The target is a helix-turn-helix domain containing protein from an unclassified Paenibacillus.

Target sequence: MLERLKIYIACEDVNMIWDERDVLAFDSMWNEGLSIEDIAKSFDRDADEIALLIMDRARRGLIKNRPNGVFGRRMPA

Starting antibody Fv, numbered sequentially along each chain: VH: QVQLEQSGAEVKKPGSSVKVSCKASGPNSTSRYVSWVRQAPGQGLEWMGRIDRNNGIANYAQKFQGRVTFTADKSTATSYMELRSLKSEDTAVYYCARIQILEGSLAMDVWGLGTTVTVSS VL: DIVMTQSPLSLPVIPGEPASISCRSSQSLISILGRNKLDWYLQKPGQSPQLLIYLASNRASGVPDRFSGSGSGTDFTLTISRVEAEDVGVYYCLQSLSLIRLTFGGGTKLEIK

Every structure and effect on binding described here is computed, not measured.

## Variant 1

Light-chain I32 rests against target A51 and L52, and light-chain R101 forms a salt bridge with target E12. What follows from mutating I to T at position 32 and R to K at position 101?

Prediction: The pair is predicted to be severely damaging, and the starting design remains the incumbent, the best so far. No reliable pose emerges. Threonine's polarity or lysine's shorter reach could be responsible.

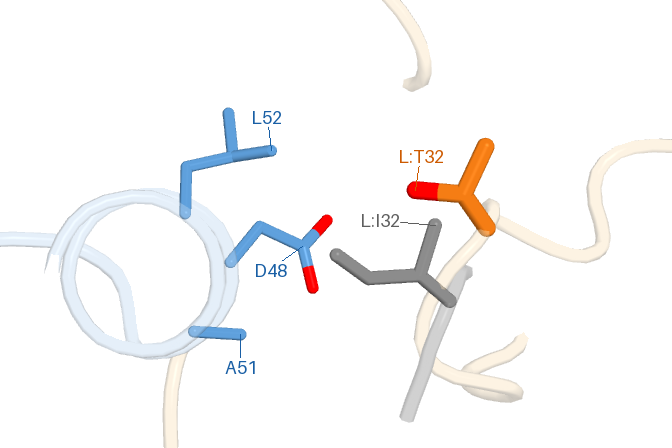
Light-chain I to T at position 32, overlaid on the earlier pose, with the old side chain gray, the new orange, and target D48, A51 and L52 blue. In every panel, a dashed line is a polar contact in that particular model; the text follows the consensus of the predictions, so the two can differ.

## Variant 2

Heavy-chain E103 pairs with target R74 near the like-charged E37, while heavy-chain L106 contacts target D46. How do E to Y at position 103 and L to N at position 106 fare?

Prediction: Predicted affinity decreases sharply. The binding geometry is uncertain, though lost charge pairing or packing may contribute.

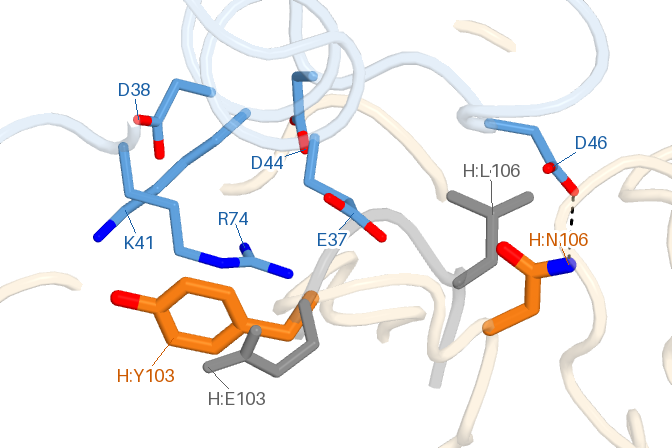
Heavy-chain E to Y at position 103 and L to N at position 106, with target E37, D46 and R74.

## Variant 3

Heavy-chain G104 and light-chain L99 make backbone hydrogen bonds to target A47 and D13, respectively. What happens with G to W at position 104 and L to H at position 99?

Prediction: This variant greatly underperforms in silico and yields no trustworthy pose. Either new ring might fit poorly.

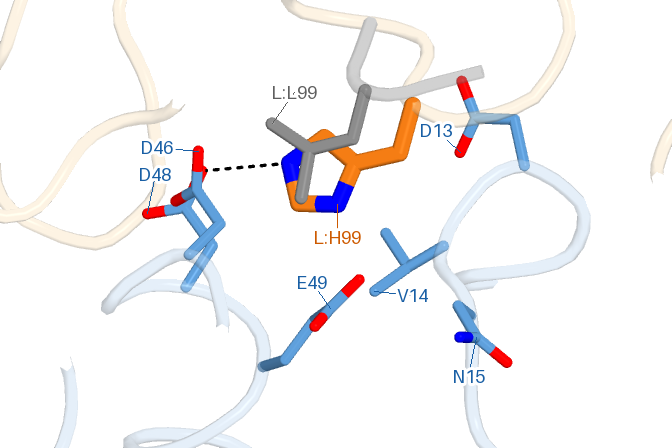
Light-chain L to H at position 99, with target D13, V14, D46 and E49.

## Variant 4

Heavy-chain V34, in CDR-H1, makes no consistent target contact. Does V to L at position 34 matter?

Prediction: The mutation is predicted to be tolerated but is not kept. Leucine also stays off the target. Elsewhere, heavy-chain R32 and R50 gain salt bridges to target D22 and E49, while light-chain I32 loses target A51.

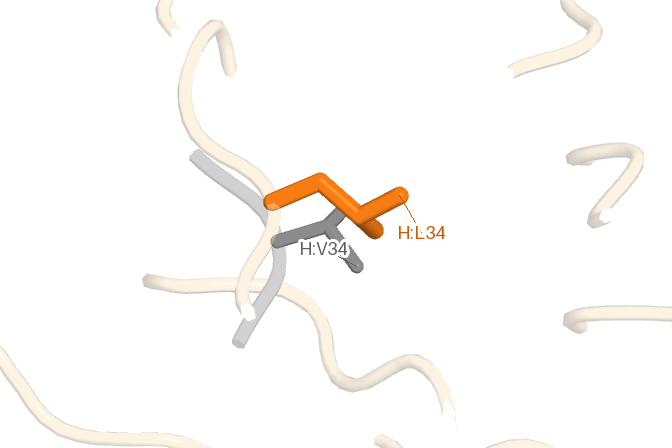
Heavy-chain V to L at position 34, with no target residue close enough to draw.

## Variant 5

Heavy-chain E103 lies near target E37 and R74; light-chain L99 touches target V14, D46 and E49. What about E to R at position 103 with L to H at position 99?

Prediction: The variant is predicted to bind far more weakly, and its pose is unresolved. Sharing the histidine with variant 3 makes that mutation suspect, although neither variant isolates it.

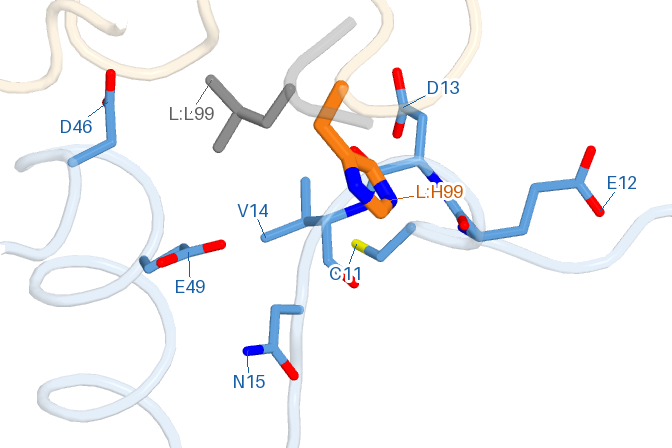
Light-chain L to H at position 99, overlaid on the earlier pose beside target D13, V14 and E49.

## Variant 6

Heavy-chain N54 and N55, in CDR-H2, lack stable target contacts. What comes of N to Y at position 54 and N to L at position 55?

Prediction: Together they are predicted to boost binding, and this variant becomes the incumbent. The tyrosine lies against target D22 and hydrogen-bonds to it, while the leucine and heavy-chain I57 meet target I17. The larger side chains probably extend the interface and bury nonpolar surface.

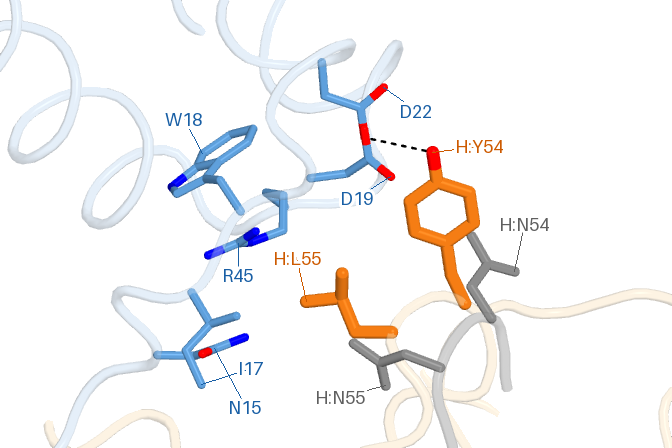
Heavy-chain N to Y at position 54 and N to L at position 55, with target I17 and D22.

## Variant 7

Heavy-chain G104 bonds to target A47, and light-chain L33 touches target I36, A47, A51 and F71. How do G to Y at position 104 and L to V at position 33 compare?

Prediction: Predicted affinity is about unchanged, so the incumbent stays. Tyrosine keeps the backbone bond and adds packing against target E37 and A47, while valine loses target I36 and A51. Gains and losses may cancel.

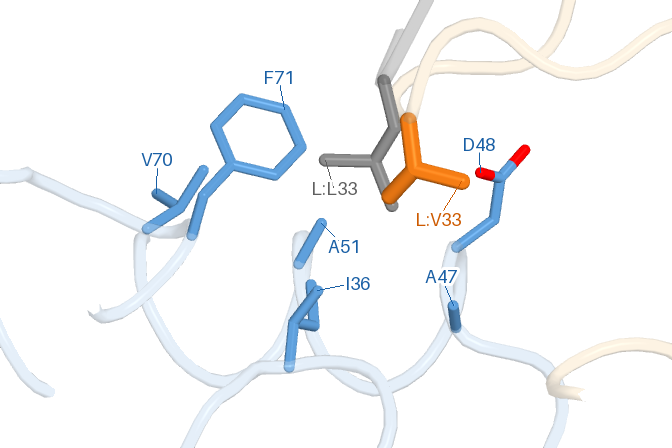
Light-chain L to V at position 33, with target I36, A47, A51 and F71.

## Variant 8

Heavy-chain L55 and L106 touch target I17 and D46, respectively. What results from L to N at position 55 and L to R at position 106?

Prediction: The pair is predicted to diminish binding greatly, leaving no dependable pose. Removing both leucines may cost packing that a positive charge cannot replace.

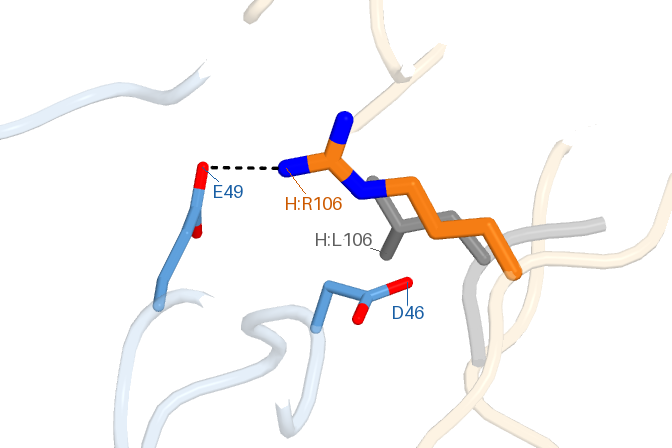
Heavy-chain L to R at position 106, with target D46 and E49.

## Variant 9

Light-chain S98 hydrogen-bonds to target D13, and light-chain R101 pairs with target E12. What do S to K at position 98 and R to H at position 101 do?

Prediction: The combination is predicted to be tolerated and is not carried forward. Both new residues touch target D13 without the former polar bonds, suggesting those bonds are replaceable.

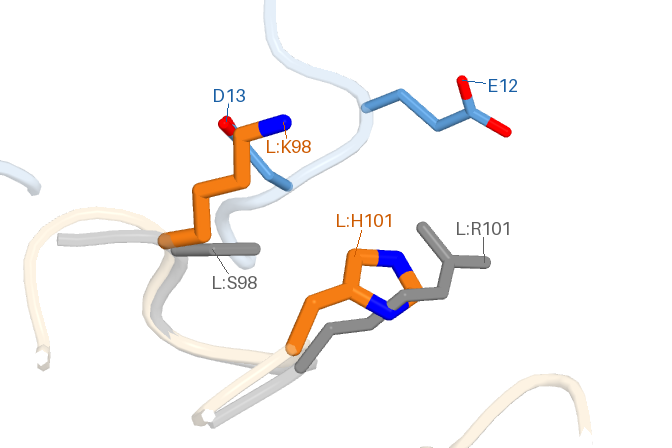
Light-chain S to K at position 98 and R to H at position 101, with target E12 and D13.

## Variant 10

Heavy-chain I101, in CDR-H3, sits against target A40, D44 and R45. What is the effect of I to V at position 101?

Prediction: The variant roughly matches the incumbent in silico and is not kept. Valine reaches target A40, K41 and D44, apparently covering enough of the same patch.

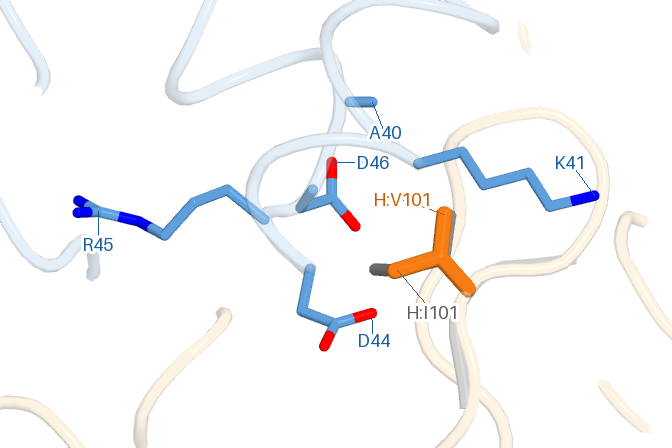
Heavy-chain I to V at position 101, with target A40, K41, D44 and R45.

## Variant 11

Heavy-chain L106 contacts target D46, and light-chain S98 bonds to target D13. How does L to R at position 106 fare alongside S to L at position 98?

Prediction: Predicted affinity decreases. Both new residues only graze those partners, and light-chain S31 loses its hydrogen bond to target D48. Arginine forms no salt bridge, so a nearby opposite charge seems insufficient.

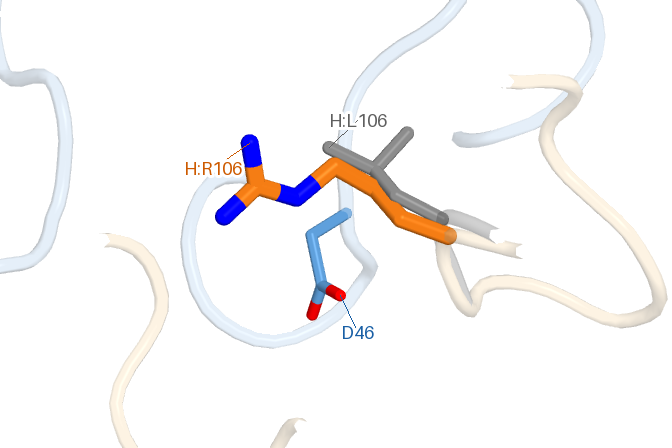
Heavy-chain L to R at position 106, with target D46.

## Variant 12

Heavy-chain I101 touches target A40, D44 and R45; light-chain L99 touches target V14, D46 and E49. What happens with I to L at position 101 and L to T at position 99?

Prediction: This variant is predicted to bind more tightly and becomes the incumbent. The new leucine makes only glancing contacts. Threonine retains the backbone bond to target D13 and adds a hydrogen bond to target E49. Its hydroxyl plausibly suits this acidic patch, though neither mutation is tested alone.

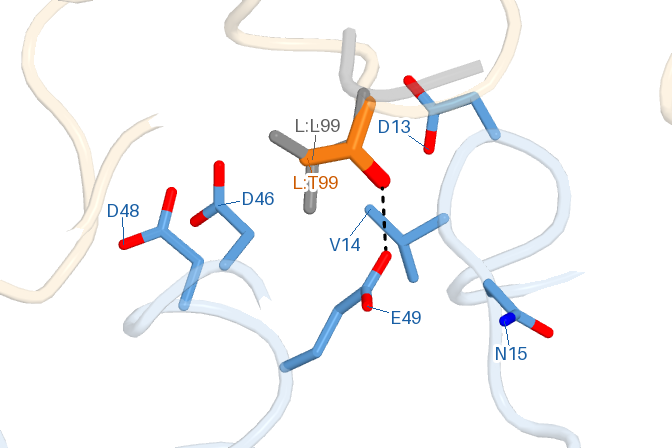
Light-chain L to T at position 99, with target D13, V14, D46 and E49.

## Variant 13

Light-chain I32 touches target A51, and light-chain L33 meets target I36 and A47. What follows from I to V at position 32 and L to P at position 33?

Prediction: The pair is predicted to be highly damaging, with no credible pose. Proline may distort CDR-L1, and both mutations trim its nonpolar surface.

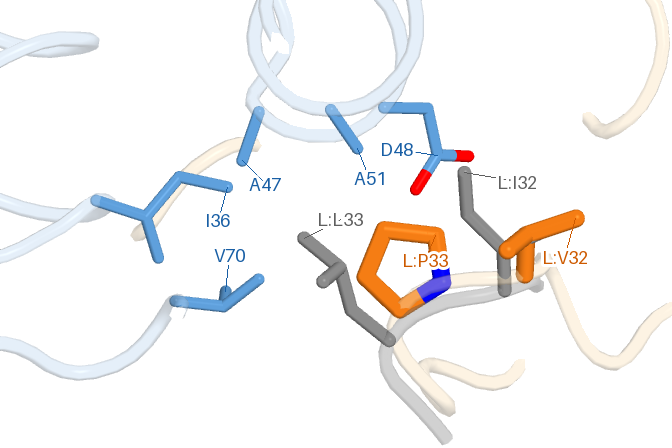
Light-chain I to V at position 32 and L to P at position 33, overlaid on the earlier pose beside target I36, A47 and A51.

## Variant 14

Heavy-chain I57 rests on target I17. What does I to W at position 57 do?

Prediction: It underperforms in silico. Tryptophan still touches target I17, so the contacts do not explain the decline.

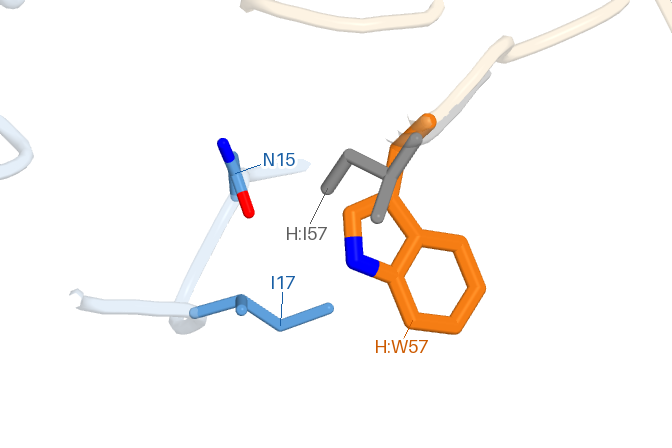
Heavy-chain I to W at position 57, with target N15 and I17.

## Variant 15

Light-chain S98 touches and hydrogen-bonds to target D13. What comes of S to G at position 98?

Prediction: The mutation is predicted to be advantageous and is kept. Glycine scarcely reaches target D13, so contacts do not explain the gain. Its backbone freedom might help CDR-L3 settle.

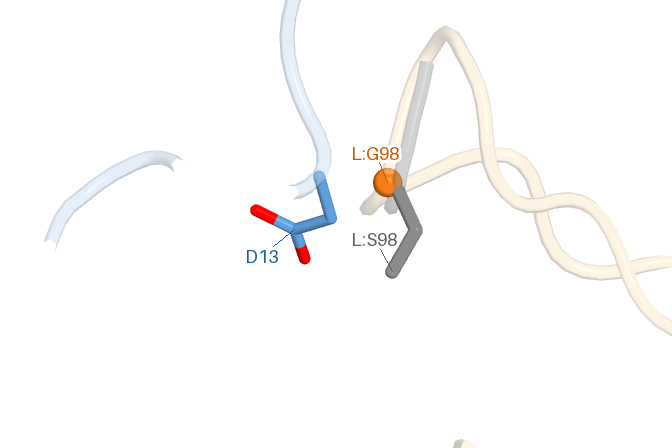
Light-chain S to G at position 98, with target D13.

## What the predictions favor

Variant 15 is the overall best, carrying heavy-chain Y54, L55 and L101 with light-chain G98 and T99. It far outperforms the start in silico, with moderate confidence in the modelled interface.

Final sequence: VH: QVQLEQSGAEVKKPGSSVKVSCKASGPNSTSRYVSWVRQAPGQGLEWMGRIDRYLGIANYAQKFQGRVTFTADKSTATSYMELRSLKSEDTAVYYCARIQLLEGSLAMDVWGLGTTVTVSS VL: DIVMTQSPLSLPVIPGEPASISCRSSQSLISILGRNKLDWYLQKPGQSPQLLIYLASNRASGVPDRFSGSGSGTDFTLTISRVEAEDVGVYYCLQSLGTIRLTFGGGTKLEIK

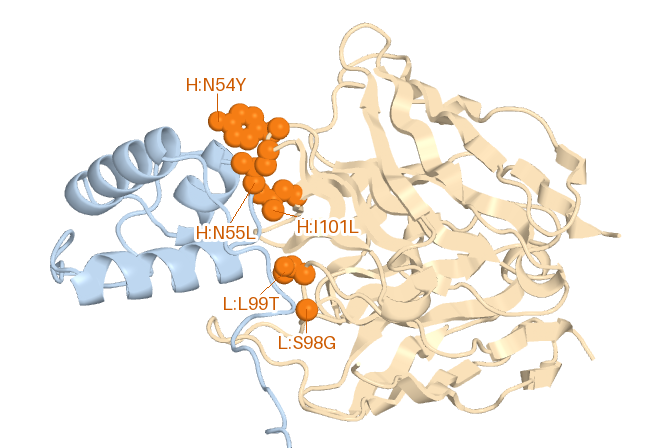
The final complex, with the target pale blue, the binder pale orange and side chains that differ from the start as orange spheres.

The predictions favor nonpolar packing bordered by polar partners for the target's acidic residues. Aliphatic light-chain I32 and L33 cover the patch formed by target I36, A47, A51 and L52, while heavy-chain L55 and I57 cover target I17. Heavy-chain position 101 accepts modest aliphatic side chains near target A40, and leucine is favored at heavy-chain 106.

Hydroxyl groups on heavy-chain Y54 and light-chain S31 and T99 meet target D22, D48 and E49, respectively. Positive light-chain R35 pairs with target E37, and light-chain K37 with target D46 and D48. Light-chain positions 99 and 100 hold target D13 through their backbones, with glycine preferred at neighboring position 98.

The predictions disfavor tryptophan at heavy-chain 57. On evidence from paired mutations only, they also caution against arginine or asparagine at heavy-chain 106, tyrosine or arginine at heavy-chain 103, histidine at light-chain 99, smaller residues at light-chain 32 and proline at light-chain 33.